User: The target is a VOC family protein from Kiloniella.

Target sequence: MLEIDHLFVFVAPPKEGDTPAEAILLQEAGFVESYRRNHPGQGTTNICYCFDNAYLELLWVNDIADITSPVTRGTKLFERSQWQETNTSPFGIALRPEIPFETWDYRPSFLPTGMSIPITKTSIDAHQPFIFTSPGGQRPDHWREPKSLQQKAPIGAHTISSVSLDIPRGSPQNNDLGTLEKQGLLHLNKGSNAHKMILSLADKNGQVTHHLNLPNCRVTEAL

Starting minibinder sequence: MSKEKEFVLAITQDPATGKYSVYLGVKNDDGTSTLKMANPPEDTYDELIEYLPDYIEDFLEAQR

Co-folded model of the target and the binder:
Amino acid sequence: MLEIDHLFVFVAPPKEGDTPAEAILLQEAGFVESYRRNHPGQGTTNICYCFDNAYLELLWVNDIADITSPVTRGTKLFERSQWQETNTSPFGIALRPEIPFETWDYRPSFLPTGMSIPITKTSIDAHQPFIFTSPGGQRPDHWREPKSLQQKAPIGAHTISSVSLDIPRGSPQNNDLGTLEKQGLLHLNKGSNAHKMILSLADKNGQVTHHLNLPNCRVTEAL
Amino acid sequence: MSKEKEFVLAITQDPATGKYSVYLGVKNDDGTSTLKMANPPEDTYDELIEYLPDYIEDFLEAQR
């Protein structure tokens, strides 16, 4: 029942234009941008790459006043955006439909009044990934046509079939990540020195054909 | 002790792109709302006008 809705990674804002360097790397590797969305009041914007079951979000700061505002400050999103200097986690894990963890309610201004995003209490530590309930709640291949058809898998990949997450040695135990691993949603690697995430990308037959390495957005062939 | 159910339709617009997001759900007794996005990732104006009745119909059918 519990599923990964999407994964995000913080990238540096583009120095010129509207496209970060990591998106250029993905385009060169054959990824096709699915859409972009702003988060007014949160101070972020994105580029998303959709697969049948989930999507990848490249996320960056586009308004420092908003991301450090009282409404947003408690999320530690600004701290996570600084991961290259501070070794905070650049990653987010959005889950659907509802998460079984202790949460607090984040009420960003881009959502309707009365709606919130449950964020796990373990996410208060910016050195942990940002784990939350997705407000969207549907797989891209279940979106209304023609949007579901326009979200064709890049580079022949149809699904994100597995997620591997490295956390730095000495990080506190995160029971929420342990639960996600026990449920088969991700694989935790111990003893790593850095925050890393690897997405295994599978074709329509379930064969893994590529790996996407994060945060650096390097695509490698699996076979 | 029956109360009327209150359904909520919320449409938000990104001021930079002009595109629309549609949320449908119920208002809870504590004043919060339990909403789900009906139109991921978002709609243009023309898509919103064309499909909004379908979003409402799908939602109300699920409540019956």

All structures and binding outcomes here are computer predictions, not measurements.

The first step is L35E, where Leu35, in the binder's third strand, rests against the target's Pro112. Is it expected to increase affinity?

Expert: No; a large decrease is expected, and the starting design remains the baseline. The variant has no reliable predicted pose. Glutamate probably brings a charge to a nonpolar surface that cannot compensate for the water it must shed.

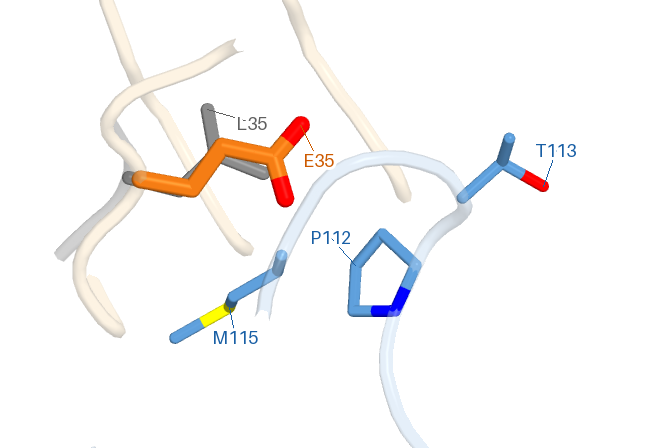
L35E laid onto the earlier pose near the target's Pro112 and Met115, with the old side chain gray, the new one orange and target residues blue. In every panel, a dashed line is a polar contact in that particular model; only those that persist from model to model count as bonds in the text.

User: The binder's loop residue Asn39 hydrogen-bonds through its backbone to the target's Lys147. Rate N39S: helps, hurts, or neutral?

Expert: It is predicted to hurt badly, so the baseline stays. No convincing pose emerges. Serine could offer the same backbone bond, so the contacts do not explain the loss.

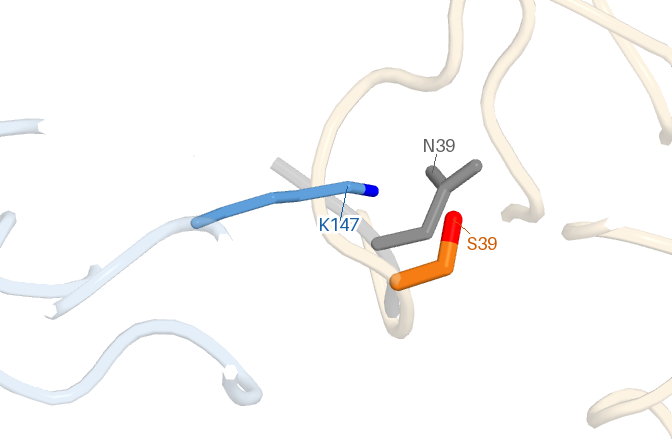
N39S laid onto the earlier pose near the target's Lys147.

User: Back to the binder's Leu35, against the target's Pro112. Is L35K likely to gain or lose affinity?

Expert: Likely to lose a great deal, and it is dropped. Again the binder cannot be placed with confidence. Since both charges fare badly, this position probably needs a hydrophobic side chain.

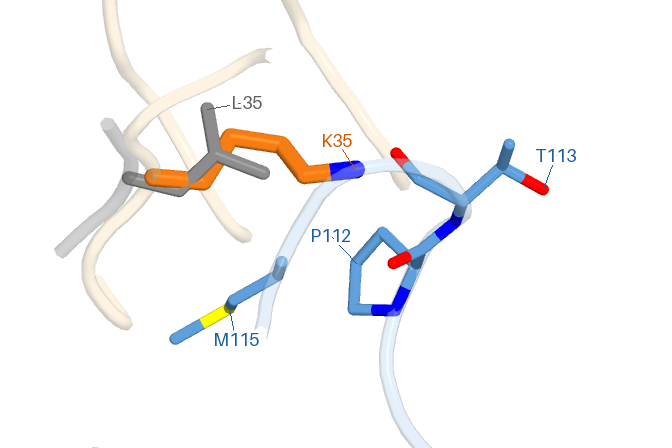
L35K laid onto the earlier pose near the target's Pro112 and Met115.

User: Suppose someone swapped in A10Q and E42D. The binder's Ala10, in the first strand, touches the target's Pro112, and its loop residue Glu42 makes a backbone hydrogen bond to the target's Lys147. Would that be an upgrade?

Expert: No, a predicted downgrade, and neither is kept. Both positions retain those contacts. The binder's Asp14 gains a bond to the backbone of the target's Asn38, while its Tyr23 loses the target's Leu111. Bulkier glutamine may disturb that packing, but the two mutations cannot be separated.

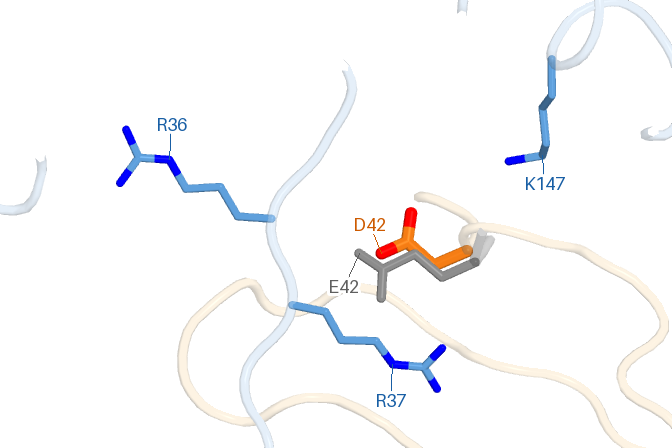
E42D with the target's Arg36, Arg37 and Lys147.

User: How does E42L alone affect recognition of the target, given that same backbone bond from the binder's Glu42 to the target's Lys147?

Expert: Predicted recognition improves, and E42L joins the baseline. Leucine itself makes no lasting contact. The binder's Pro40 gains the target's Tyr35, its Pro41 trades the target's Trp143 and Lys147 for Arg37, and its Lys19 bonds to the backbone of the target's Arg36. The binder's Asn39 loses its bond to Lys147. The benefit seems indirect, perhaps from the loop settling differently without the acid.

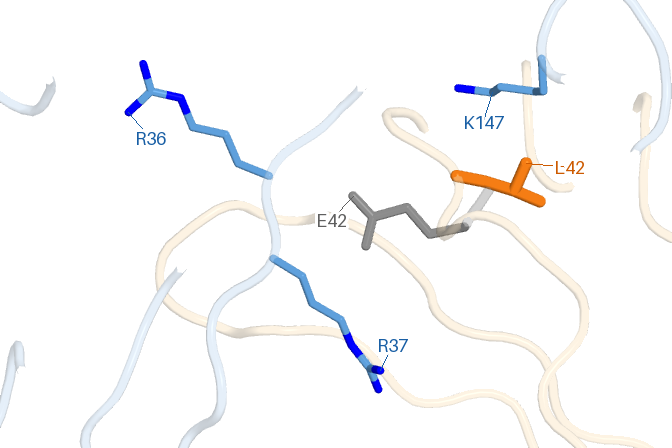
E42L with the target's Arg36, Arg37 and Lys147.

User: Asp54, in the binder's helix, lies against the target's Arg144 and forms a salt bridge with it. Is D54P expected to increase affinity?

Expert: No; no change is expected, and Asp54 stays. Proline touches Arg144 without the salt bridge, and the binder's Tyr23 loses its bond to the target's Arg37. New contacts may compensate: the binder's Asp58 meets Arg144 more closely, and its Pro40 reaches the target's Glu145.

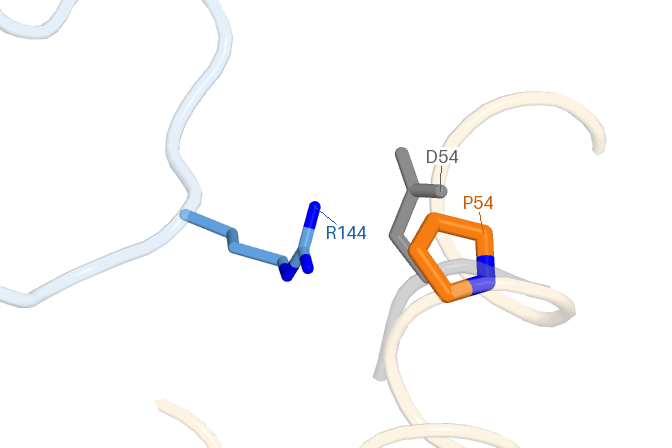
D54P with the target's Arg144.

User: The binder's loop residue Ala38 has no stable contact with the target. How would you rate A38S?

Expert: It is predicted to help, and is carried forward. Serine only grazes the target's Arg37 and Pro135. Elsewhere, the binder's Ser33 pairs backbones with the target's Gly114, and its Val8 and Ser33 meet the target's Met115, though contacts with the target's Arg36, Arg37 and Asn38 are lost. A small polar residue here may help the third strand seat against the target.

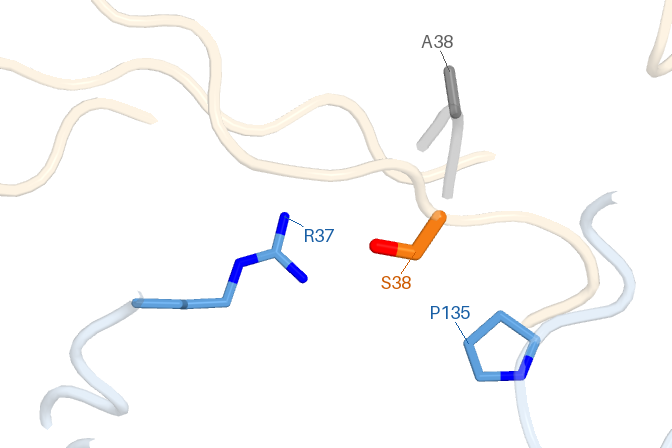
A38S with the target's Arg37 and Pro135.

User: Tyr23, in the binder's second strand, sits against the target's Leu111 and Pro112. Assess whether Y23L is likely to gain or lose affinity.

Expert: Likely neither; affinity probably holds, and the baseline is unchanged. Leucine covers the same residues, although the binder's Asp54 loses its salt bridge to the target's Arg144. Hydrophobic contact appears to matter more here than the ring or hydroxyl.

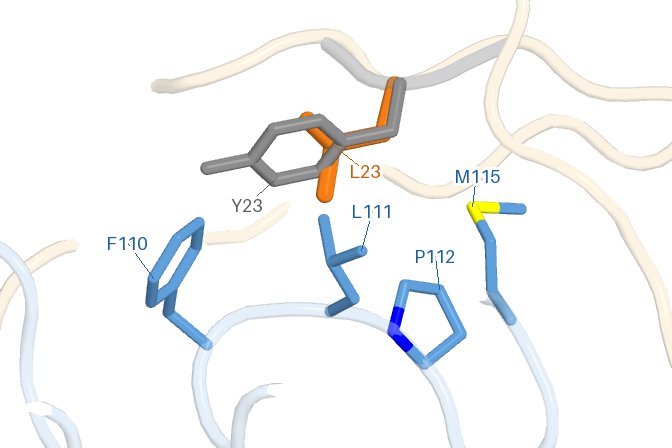
Y23L with the target's Phe110, Leu111, Pro112 and Met115.

User: In the binder's first two strands, Asp14 hydrogen-bonds to the target's Asn38, and Ser21 to the target's Arg37. Would D14M with S21Q be an upgrade?

Expert: No, a predicted downgrade, so both are discarded. Methionine leans on the target's Pro40 and glutamine only brushes Arg37, while the binder's Tyr23 gains a bond to the backbone of the target's Phe110. Losing both original hydrogen bonds is the likely cost, though either mutation could dominate.

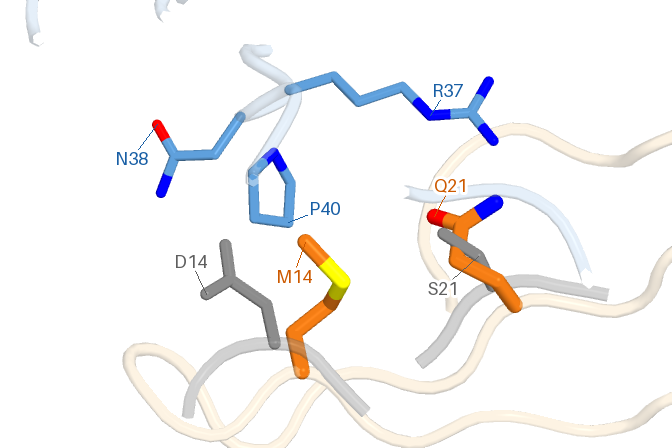
D14M and S21Q with the target's Arg37, Asn38 and Pro40.

User: The binder's Ser33, in the third strand, hydrogen-bonds with the target's Gly114 and Ser116 and touches its Met115. The binder's Ser38 lightly touches the target's Arg37 and Pro135. What do S33A and S38A together do to recognition?

Expert: Predicted recognition suffers greatly, and both serines stay. Ala33 keeps only the backbone pairing with Gly114, and Ala38 has no lasting contact. The binder's Leu35 loses the target's Leu111 and its backbone pairing with Ser116, suggesting that the strand loosens. Because this also undoes a helpful mutation, the loss cannot be pinned on S33A.

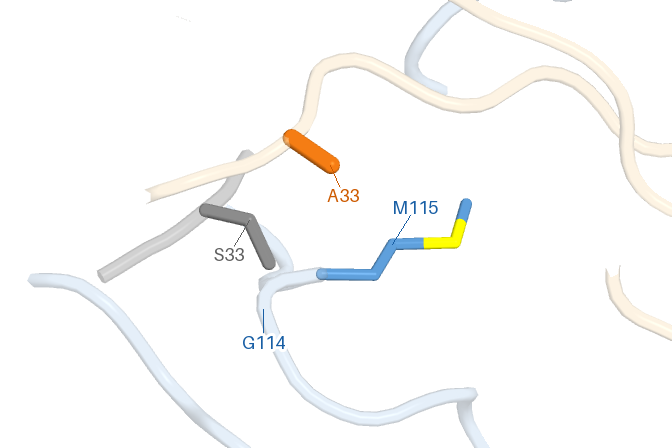
S33A with the target's Gly114 and Met115.

User: The binder's Tyr23 touches the target's Leu111 and Pro112. Its helix residue Tyr55 lies against the target's Arg144 and hydrogen-bonds to Glu145. Is Y23F with Y55K expected to increase affinity?

Expert: Yes, an increase is expected, and both enter the baseline. Phe23 adds the target's Phe110 to its contacts, and Lys55 forms a salt bridge with Glu145. The binder's Ser38 now bonds to the target's Arg37 and pairs backbones with Pro135, while its Lys36 and Asn39 lose backbone bonds. Wider nonpolar contact and complementary charge are both plausible causes, but neither mutation is isolated.

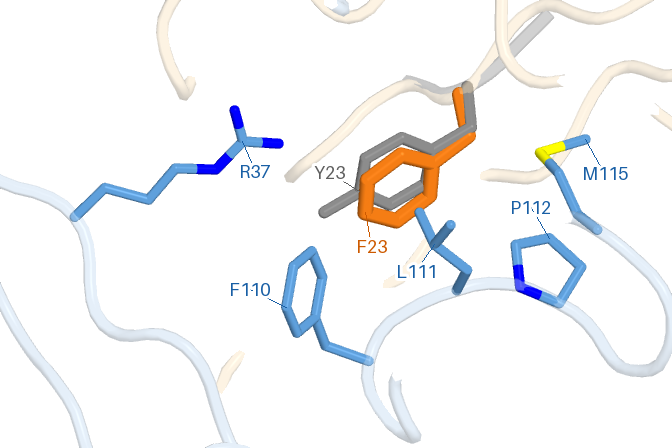
Y23F with the target's Arg37, Phe110, Leu111, Pro112 and Met115.

User: The binder's loop residue Pro40 nestles against the target's Tyr35, Trp143 and Lys147. Does P40Y help, hurt, or make no difference?

Expert: It is predicted to hurt, so Pro40 stays. Tyrosine keeps those partners, adds the target's Glu145, and bonds to the backbone of its Lys147 and Ser148, while the binder's Lys19 loses the target's Arg36. Extra contacts need not mean a better design: proline's rigidity may be worth more to this loop.

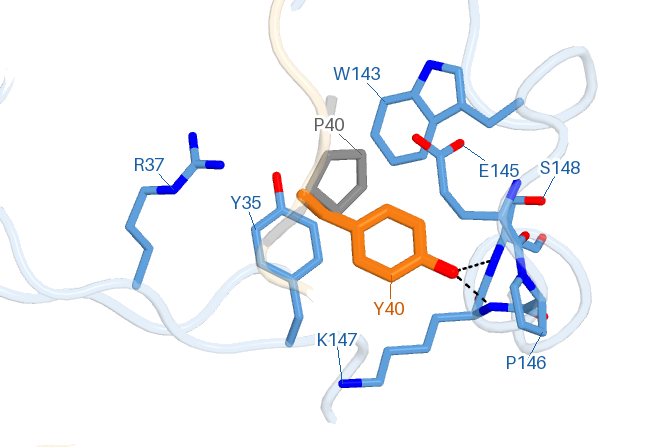
P40Y with the target's Tyr35, Trp143, Glu145, Lys147 and Ser148.

User: Thr34, in the binder's third strand, contacts the target's Pro118. Is T34I likely to gain or lose affinity?

Expert: Likely to lose affinity, and it is not kept. The pose shifts, putting isoleucine against the target's Leu111, Met115 and Pro135. The binder's Val8 loses Met115, its Phe23 loses the target's Phe110, and its Lys19 loses the target's Arg36. A larger, nonpolar side chain may not fit the original arrangement.

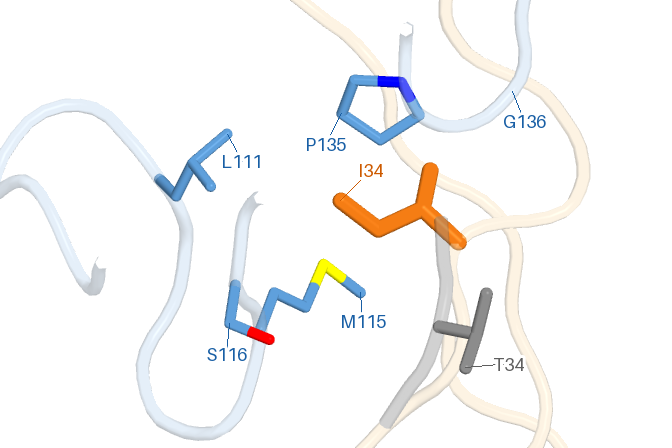
T34I, with the old binder laid onto the new pose, near the target's Leu111, Met115 and Pro135.

User: The binder's Phe23 covers the target's Phe110, Leu111 and Pro112. Suppose someone swapped in F23W. Is that an upgrade?

Expert: No, more of a wash in the predictions, and Phe23 remains. Tryptophan keeps all three partners and adds the target's Met115. The patch seems to accept hydrophobic side chains of several sizes without rewarding extra bulk.

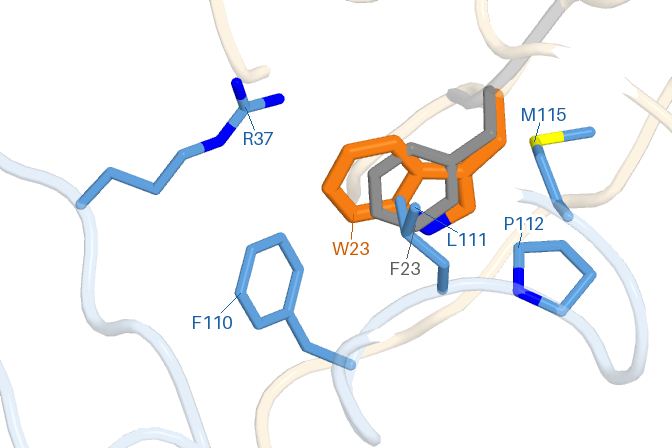
F23W with the target's Phe110, Leu111, Pro112 and Met115.

User: In the binder's loop, Asn39 now skims the target's Arg37, Pro135, Gly136 and Trp143, and Leu42 rests on the target's Glu145. How do N39G and L42Y together affect recognition?

Expert: Predicted recognition looks essentially the same, and neither is adopted. Gly39 bonds through its backbone to Arg37, and Tyr42 adds a hydrogen bond to Glu145. These gains may be offset by lost salt bridges, from the binder's Asp43 to the target's Lys147 and from its Glu57 to the target's Arg144.

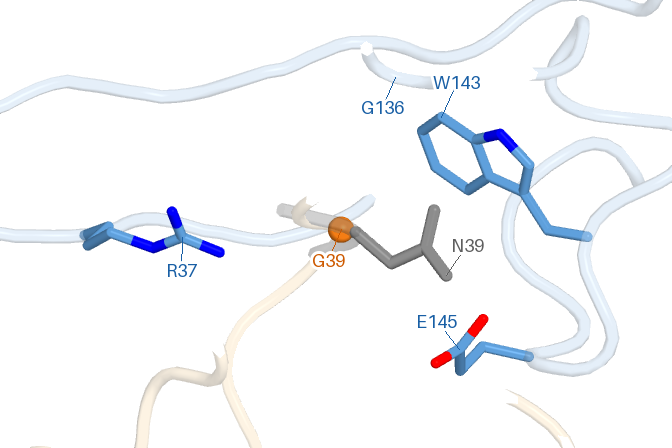
N39G with the target's Arg37, Gly136, Trp143 and Glu145.

User: Returning to the binder's Thr34, against the target's Pro118, is T34F expected to increase affinity?

Expert: No; a large decrease is expected, so threonine stays. Phenylalanine makes only glancing contact with the target's Gly136. The binder's Ser33 loses its backbone pairing with the target's Gly114, and its Phe23 and Lys19 again lose their Phe110 and Arg36 contacts. The ring probably crowds the strand out of position.

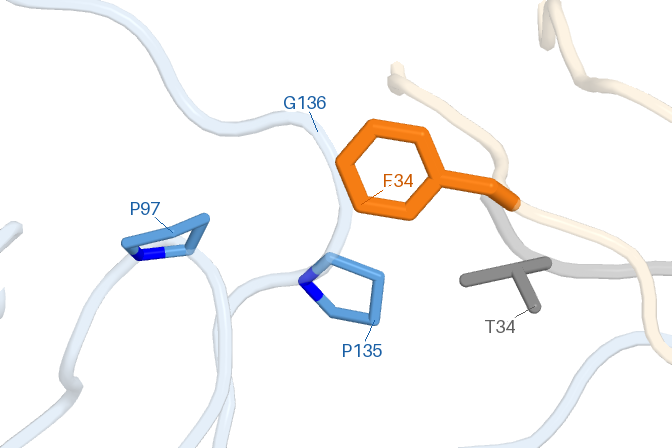
T34F, with the old binder laid onto the new pose, near the target's Pro97, Pro135 and Gly136.

User: Gly25, in the binder's second strand, just reaches the target's Met115, and its Thr34 touches the target's Pro118. How would you rate G25R with T34M?

Expert: The pair is predicted to hurt badly and is dropped. Arg25 lies against Met115, the binder's Val8 loses that residue, and Met34 finds no lasting partner. The Phe23 and Lys19 contacts lost with T34F go here too. That fits a size limit at position 34, although arginine could also contribute.

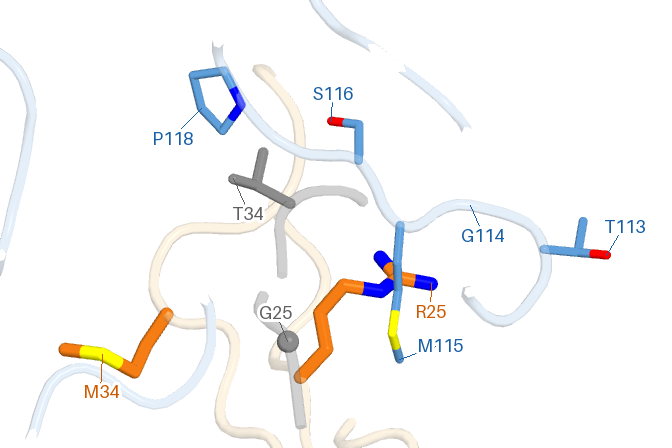
G25R and T34M with the target's Gly114, Met115, Ser116 and Pro118.

User: The binder's Asp14 hydrogen-bonds to the target's Asn38. Assess whether D14S is likely to gain or lose affinity.

Expert: Likely to lose substantially, and Asp14 stays. Serine hardly reaches Asn38. The binder's Lys19 also loses the target's Arg36, and its Glu57 the target's Arg144. Together with the methionine variant, this suggests that aspartate's carboxylate anchors this edge of the interface.

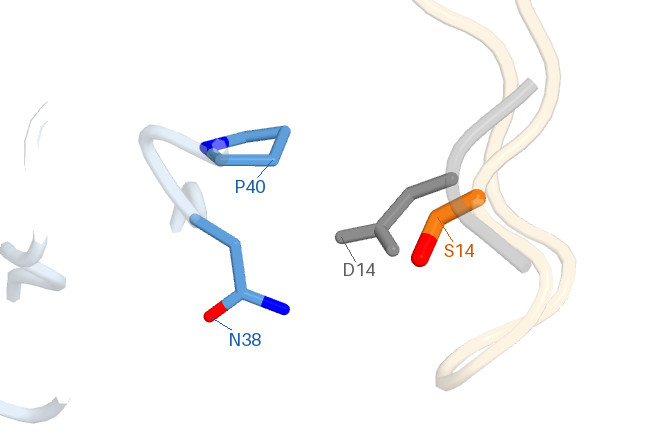
D14S with the target's Asn38 and Pro40.

User: Which design is best overall, and what does this target want from a binder?

Expert: The best design carries Y23F, A38S, E42L and Y55K. It is predicted to bind far better than the start, with a confidently modelled interface.

Final sequence: MSKEKEFVLAITQDPATGKYSVFLGVKNDDGTSTLKMSNPPLDTYDELIEYLPDKIEDFLEAQR

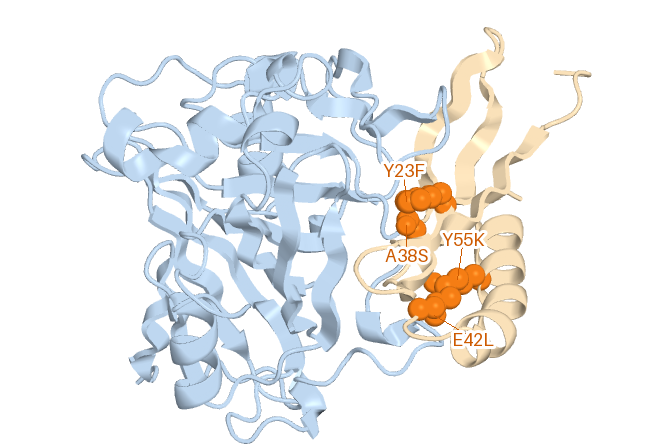
The final complex, with the target pale blue, the binder pale orange and side chains that differ from the start as orange spheres.

The predictions favor hydrophobic cover for the target's patch from Phe110 to Ile117, supplied by the binder's Val8, Ala10, Phe23 and Leu35. Position 23 tolerates several sizes, whereas position 35 fares badly with either charge. They also favor backbone pairing from the binder's Ser33 and Leu35 to the target's Gly114 and Ser116, with compact Thr34 between them.

At the polar edge, the binder's Asp14 bonds to the target's Asn38, and its Ser21 and Ser38 to the target's Arg37. In the binder's loop, the predictions favor Pro40 against the target's Tyr35 and Trp143, and leucine over an acid at position 42. The favored helix offers acids to the target's Arg144, though Asp54 seems individually dispensable, and Lys55 to the target's Glu145, a mutation seen only alongside Y23F.

On these predictions, avoid charging position 35, enlarging position 34, replacing Asp14, or trading Pro40 for a bulky ring merely to add contacts.